# Minibinder mutations against BH1714

The target is the BH1714 protein from Halalkalibacterium halodurans.

Target sequence: MTVREHFFNMLEKVDQTLSEVEEQFEDGLRVGAYDDVAYHEAQLRLEQLNQELEGIVKSATPEQKEELERAVRQIRQLENRMILKR

Starting minibinder sequence: MSKEEKIANEFRDFIIMAIKRDYPGPDKEEKIEKAKKITDLEELKEFFKEVVKKLKNPKLYLPIGERYLERLKEVLGQ

Predicted complex (target, then binder):
Amino acid sequence: MTVREHFFNMLEKVDQTLSEVEEQFEDGLRVGAYDDVAYHEAQLRLEQLNQELEGIVKSATPEQKEELERAVRQIRQLENRMILKR
Amino acid sequence: MSKEEKIANEFRDFIIMAIKRDYPGPDKEEKIEKAKKITDLEELKEFFKEVVKKLKNPKLYLPIGERYLERLKEVLGQ
């Protein structure tokens, strides 16, 4: 797997993970029922993803670094929203 | 239940889950039982800080715990 393919695959993983977690969280808020185990598992999943992104920043081009930093901010924003809004 | 109590309970549940998943010590079950019994928020905060240092991967759990503490400060008006 090339460095570019790995970068692209990581961004796809971020998009997929954010979509899945956000949908699950918003559904739980809407119906007032969200499993505590699933909630905490989602928190760990987001933080794991954030740390994976931080791990590839060293080898990223300046443009790639901007993309990664934006992704980390999106993950961080969702992490904070999950605690603040629940 | 108050908002503070809800967030504190969620924090406690998170700490228990972190111990179950990642605490390597032989006193793992003892730590879980202690976490269930702590009712004082400052004691819970200090317990988390002590436990997280002993986890196999503390940097995965520390940021989440810090967000809970930040949330509690906001709800308490601090």

All structures and outcomes described here are a structural model's predictions and have not been verified by measurement.

## 1. R71Y

R71Y, in helix 4 of the binder, was predicted to bind more loosely than the parent sequence, which at this point was the starting design. The mutation exchanged a flexible, positive side chain for an aromatic ring. Neither sequence could be placed reliably on the target, so contacts offered no explanation. The mutation was dropped.

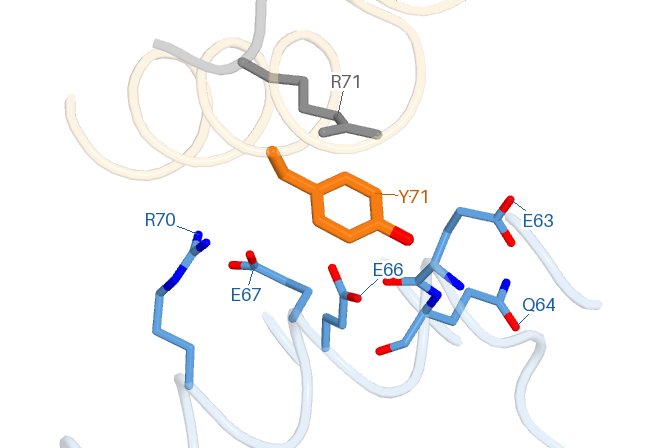
R71Y, with the parent binder overlaid on the variant's pose, showing the old side chain in gray, the new one in orange and target E63, Q64, E66, E67 and R70 in blue. Only one of the repeated predictions is pictured each time, with dashes for its possible hydrogen bonds; the text follows the consensus of the predictions, so the two can differ.

## 2. N57T, Y61W and R67H

With N57T, Y61W and R67H, predicted binding to the target got worse. Position 57 lay in a binder loop, while helix 4 received a larger ring at 61 and gave up a positive charge at 67. The binding mode remained uncertain, and the three effects could not be separated. None was kept.

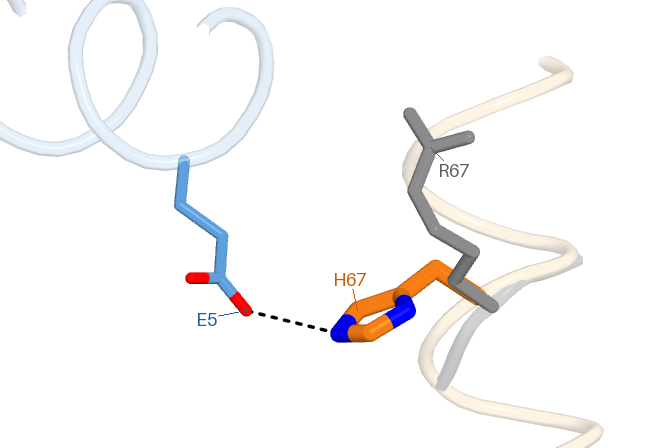
R67H and target E5, with the parent binder overlaid on the variant's pose.

## 3. L60A

L60A was computed to be unfavorable for binding. It trimmed a hydrophobic side chain in helix 4 to a methyl group, but with no dependable complex before or after, the loss could not be traced to a contact. Leucine stayed.

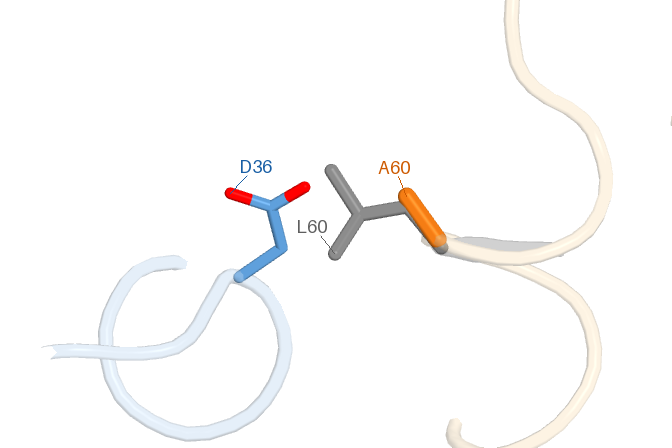
L60A and target D36, with the parent binder overlaid on the variant's pose.

## 4. M17L, Y68R and E74A

The M17L, Y68R and E74A variant was predicted to bind the target worse. It combined a conservative swap in helix 1 with two mutations that made helix 4 more positive. The model again found no convincing placement, leaving the cause unknown, and all three were discarded.

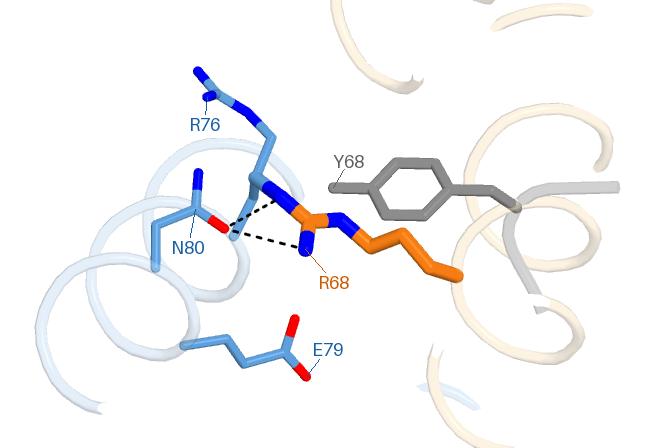
Y68R and target R76, E79 and N80, with the parent binder overlaid on the variant's pose.

## 5. L60K

Carrying L60K, the binder was expected to bind worse than the parent sequence. Like alanine, lysine made this helix 4 position less hydrophobic, though there were still no trustworthy contacts to interpret. The starting design remained the parent sequence.

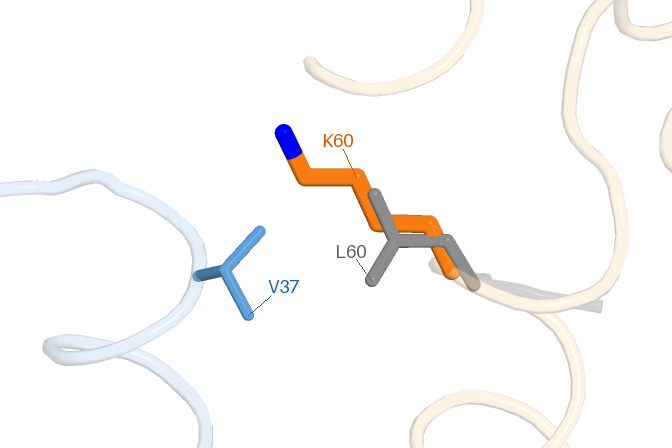
L60K and target V37, with the parent binder overlaid on the variant's pose.

## 6. R71Q

Once R71Q was introduced, the design became a much tighter binder in the model. A well-defined complex appeared for the first time, with binder Q71 hydrogen bonding to target N80 and resting against N80, I83 and L84.

Glutamine's neutral amide can pair with that of asparagine while its methylene groups cover nonpolar neighbors. Since tyrosine had not helped, the site probably favored a modestly sized polar group, beyond simply losing arginine's charge. This variant became the parent sequence.

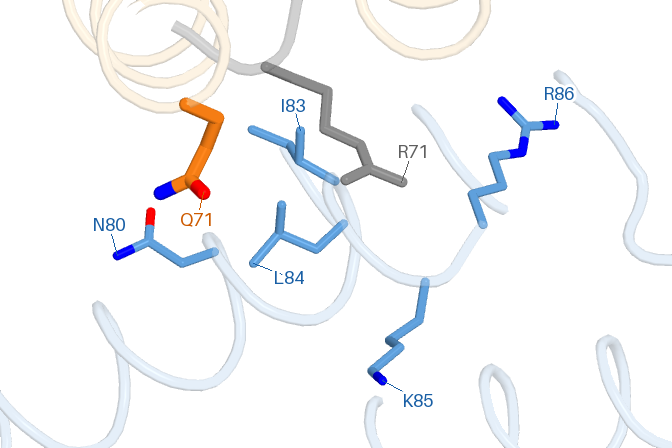
R71Q beside target N80, I83, L84, K85 and R86.

## 7. K3Y

K3Y, near the start of helix 1, came out as probably far looser than the parent sequence. Binder K3 had only grazed target L84, yet with tyrosine the complex was no longer well defined. So marginal a contact did not explain a loss this large. K3 was retained.

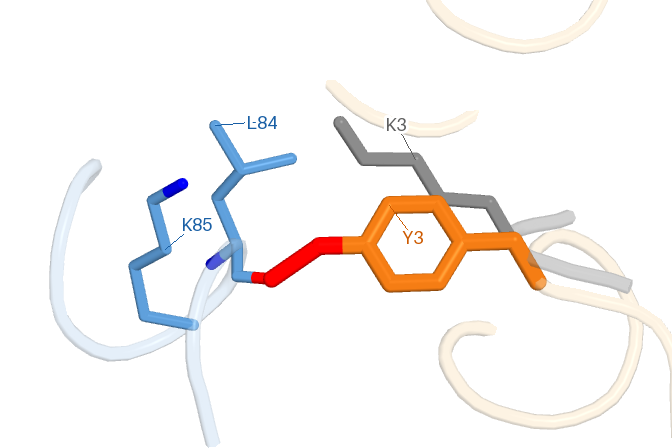
K3Y beside target L84 and K85.

## 8. M17F

When it came to M17F, modelled binding got better. In helix 1, binder M17 had lain against target H40 and L44. Phenylalanine kept both neighbors and also reached target E41. Its broad, rigid ring probably covered this stretch of target helix more fully than the slender methionine. M17F joined R71Q in the parent sequence.

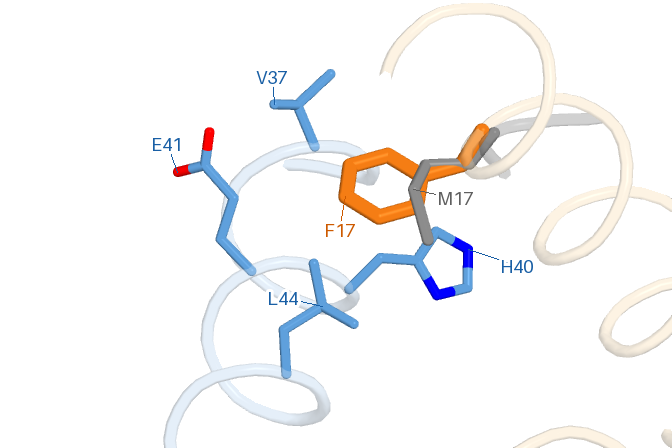
M17F beside target V37, H40, E41 and L44.

## 9. I64K

For I64K, the predicted effect on binding was strongly unfavorable. Binder I64, in helix 4, had nestled against target Q43, L44 and E47, and with lysine the model lost its reliable placement. Although E47 offered an opposite charge, this position probably needed a nonpolar side chain to cover L44 and the carbon portions of its polar neighbors. The mutation was dropped.

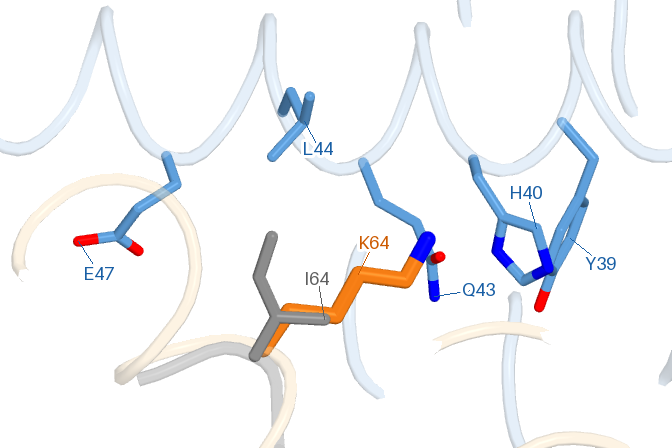
I64K and target Y39, H40, Q43, L44 and E47, with the variant overlaid on the parent's pose.

## 10. L60K

The L60K variant, now built on the parent sequence containing R71Q and M17F, was predicted to bind far worse. Binder L60 had sat against target L44, E47 and Q48, one helical turn from I64. Lysine left the binding mode uncertain. As at position 64, the nearby glutamate apparently could not compensate for replacing a branched hydrophobic side chain with a charged one. L60 was retained.

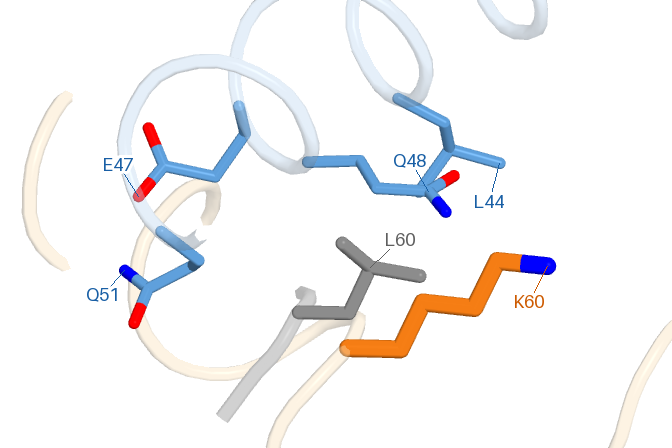
L60K beside target L44, E47, Q48 and Q51.

## 11. D13I

Carrying D13I, the binder was expected to bind far worse than the parent sequence. Binder D13, in helix 1, had been close to the like charge of target D36. Isoleucine removed that charge, but the complex became poorly defined. A bulky, branched hydrophobe may have suited this polar spot even less than aspartate did. It was not kept.

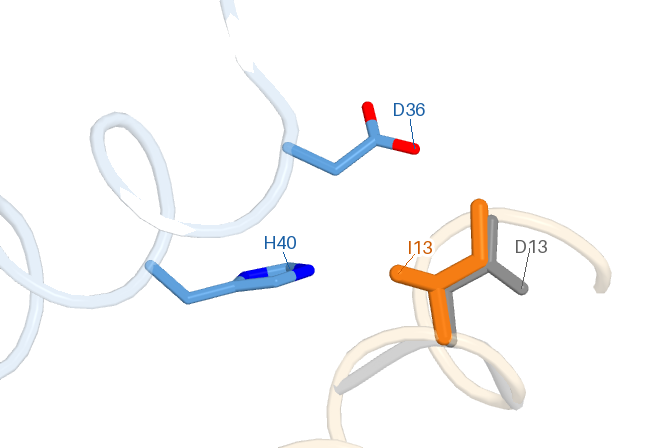
D13I and target D36 and H40, with the variant overlaid on the parent's pose.

## 12. D13S

Once D13S was in place, the design became a tighter binder by prediction. Serine removed the negative charge near target D36 and hydrogen bonded to target H40. The neighboring binder residue, F14, also gained a backbone hydrogen bond to H40.

Given the isoleucine result, removing the charge was not enough in itself. Serine probably helped because it was also small and could engage the histidine. D13S was carried forward.

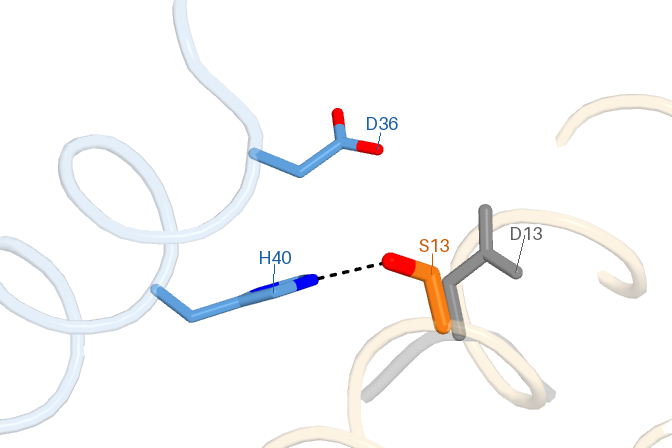
D13S beside target D36 and H40.

## 13. Y61F

Y61F was probably indistinguishable from the parent sequence in predicted binding. Both rings leaned on target L44 from helix 4, suggesting that the tyrosine hydroxyl added little. Elsewhere, binder R21 lost touch with target L44 and binder R67 with target I83, at no evident net cost. The parent sequence kept Y61.

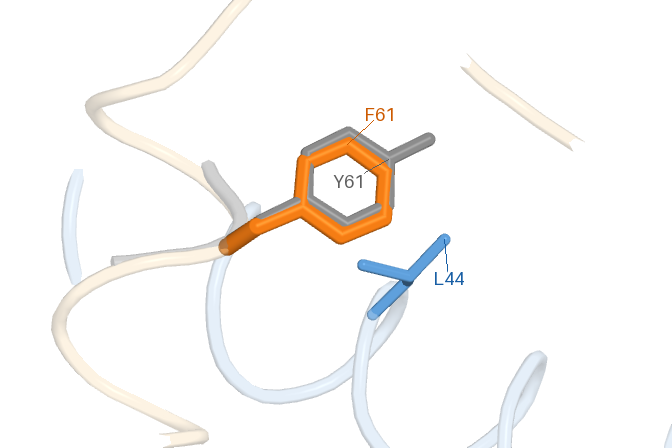
Y61F beside target L44.

## 14. F17E, K59R and R67Y

With F17E, K59R and R67Y together, computed binding got much worse. Binder F17 had covered target V37, H40, E41 and L44, the backbone of binder K59 had hydrogen bonded to target Q51, and binder R67 had formed salt bridges with target E47 and E79.

The variant had no dependable placement. An acid facing E41 and the loss of the salt bridges were both plausible causes, but no mutation was isolated. All three were discarded.

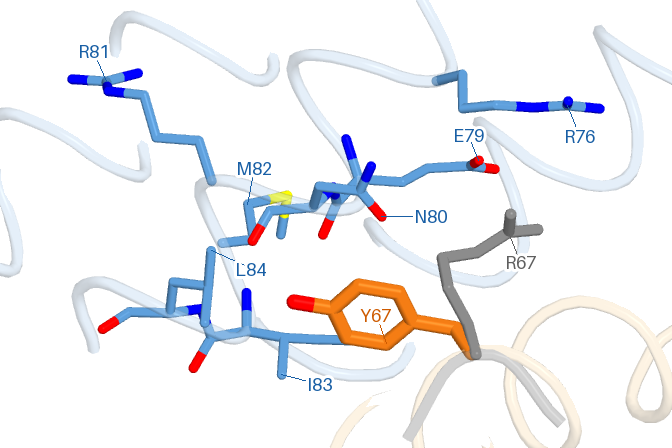
R67Y and target residues R76 and E79 through L84, with the variant overlaid on the parent's pose.

## 15. I7V, E10N and Y61F

The combination of I7V, E10N and Y61F was predicted to be favorable. In helix 1, binder E10 had formed a salt bridge with target R86 but also sat near the negative target D36. N10 instead hydrogen bonded to, and lay against, target Y39 and R86. V7 only brushed target I83 and L84, as I7 had, and F61 stayed on target L44. Binder Q71 gained close contact with target N80, while binder R67 lost its contact with I83.

A neutral amide that engaged R86 without repelling D36 was a plausible explanation, especially as Y61F alone had made little difference, but E10N was never tested separately. All three entered the parent sequence.

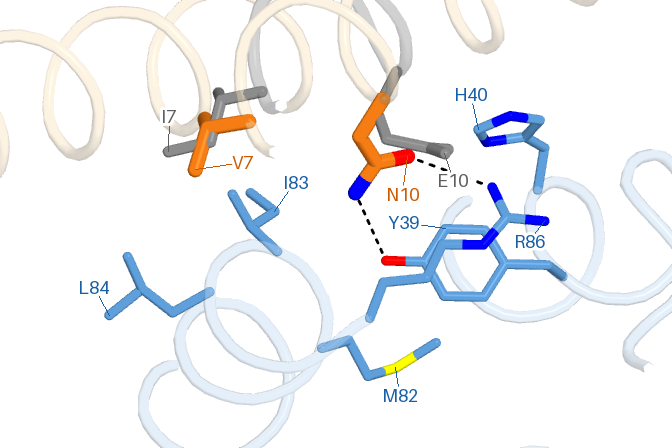
E10N and I7V beside target Y39, H40, M82, I83, L84 and R86.

## 16. V7F, L60Q and P63N

The V7F, L60Q and P63N variant was predicted to bind about as well as the parent sequence. Binder F7 made fuller contact with target I83. Q60 stayed against target L44 and hydrogen bonded to Q48, but gave up leucine's contact with E47. N63, also in helix 4, kept proline's contact with target E47 and added a hydrogen bond to it.

Elsewhere, binder S13 settled against target H40, but binder F14 lost its close fit to H40, F17 its contact with V37, and K59 its backbone bond to Q51. Gains and losses may have cancelled, and the parent sequence was unchanged.

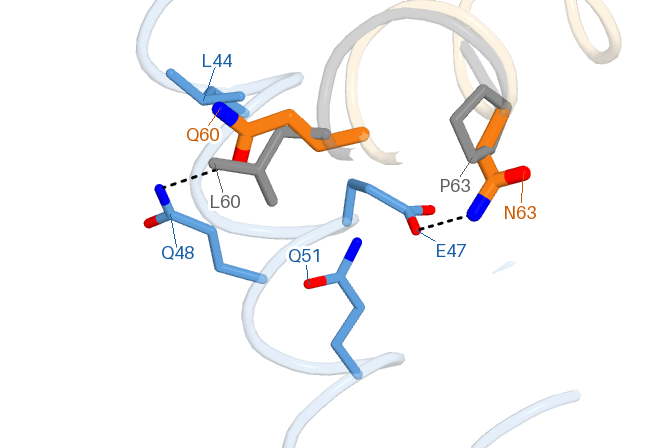
L60Q and P63N beside target L44, E47, Q48 and Q51.

## 17. S13K, R67Y and Y68V

Carrying S13K, R67Y and Y68V, the binder was expected to bind far worse, and its position on the target became uncertain. The mutations removed the serine that bonded to target H40, the arginine that bridged target E47 and E79, and the tyrosine that bonded to target Q43 and covered I83. Any of these could have mattered. R67Y had now appeared in two such variants, but never alone. None of the three was kept.

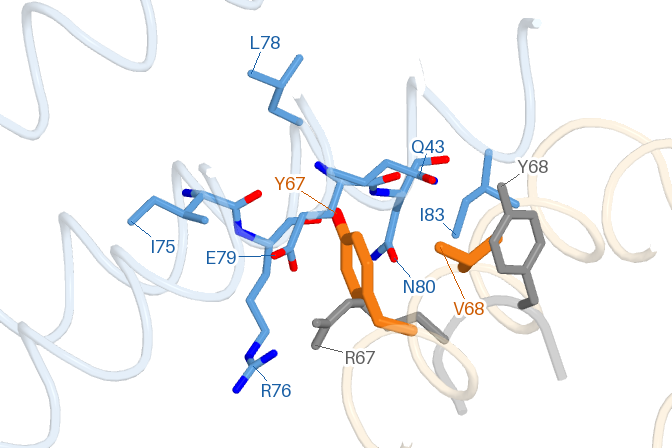
R67Y and Y68V with target Q43, I75, R76, L78, E79, N80 and I83, the variant overlaid on the parent's pose.

## 18. R67K

Once R67K was introduced, the design became a weaker binder in the model. Lysine kept the salt bridge to target E79 and picked up contact with I83, but lost the bridge to E47 and remained near the positive target R76. Binder Q71 also lost its hydrogen bond and close contact with target N80.

Positive charge alone was apparently insufficient: arginine's longer, forked side chain probably let it reach both glutamates. R67 was retained.

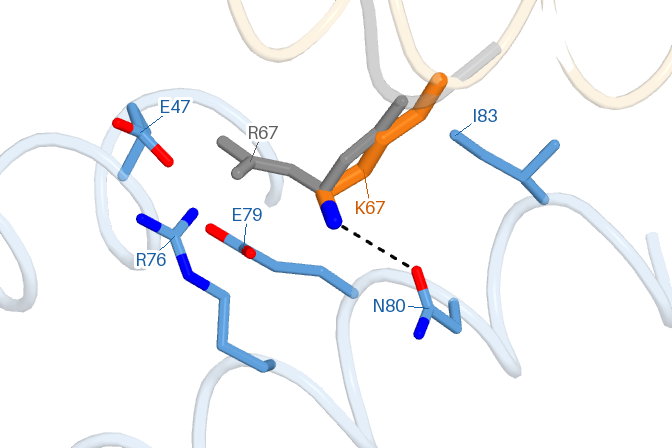
R67K beside target E47, R76, E79, N80 and I83.

## 19. F61W, I64M and Y68F

F61W, I64M and Y68F together were predicted to bind far more loosely than the parent sequence. Binder W61 still met target L44, and M64 still met Q43, L44 and E47. F68 stayed on target I83 but, lacking a hydroxyl, lost both the hydrogen bond and the contact with Q43.

The binder also shifted, separating its N10 from target Y39 and loosening its F14 from target H40. The missing hydroxyl or the reshaped hydrophobic side chains could have been responsible. All three mutations were dropped.

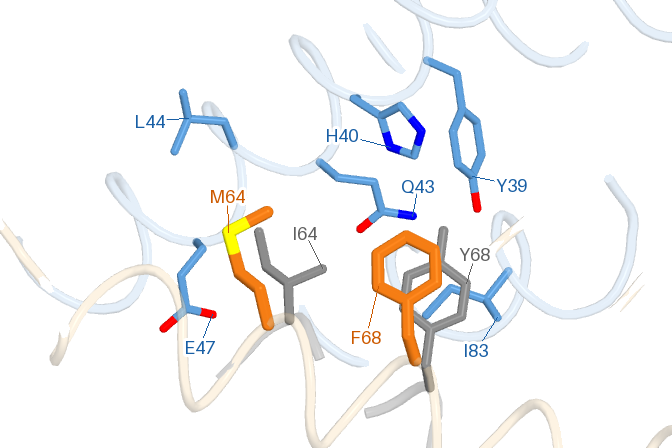
Y68F and I64M beside target Y39, H40, Q43, L44, E47 and I83.

## Final design and what the target favors

The best design was variant 15, which carried I7V, E10N, S13 from D13S, M17F, Y61F and R71Q. It was predicted to bind far better than the starting design, through a well-defined interface.

Final sequence: MSKEEKVANNFRSFIIFAIKRDYPGPDKEEKIEKAKKITDLEELKEFFKEVVKKLKNPKLFLPIGERYLEQLKEVLGQ

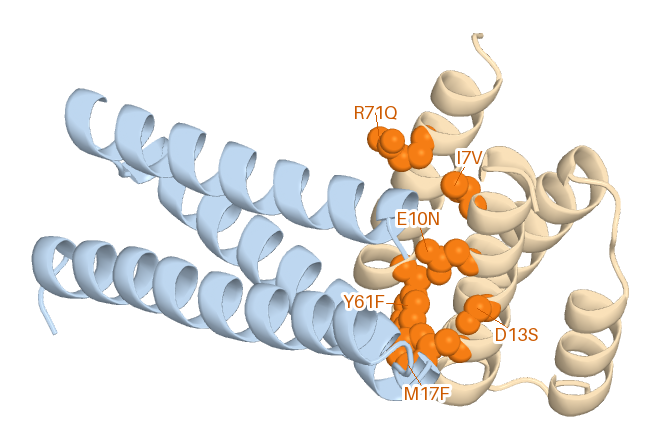
The final complex, with the target in pale blue, the binder in pale orange and side chains that differ from the start as orange spheres.

The predictions favored a hydrophobic center around target L44, supplied by binder helices 1 and 4. This called for phenylalanine at 17, an aromatic ring at 61, and leucine and isoleucine at 60 and 64. Glutamine at 60 was tolerated alongside other mutations, whereas lysine at either 60 or 64 was strongly disfavored.

Around that center, the predictions favored closely matched polar groups. On helix 4, these were glutamine at 71 for target N80, which brought the largest gain, and arginine at 67 for E47 and E79. Tyrosine at 68 served Q43 and I83, although it was never mutated alone. On helix 1, small neutral residues suited the region near target D36: serine at 13 for H40 and, less certainly, asparagine at 10 for Y39 and R86. Binder F14 against H40 and R21 paired with E41 completed that side.

The model's results argued against charge in the hydrophobic center, an acid or a bulky hydrophobe at 13, lysine in place of R67, and tyrosine at 71 or at the peripheral position 3.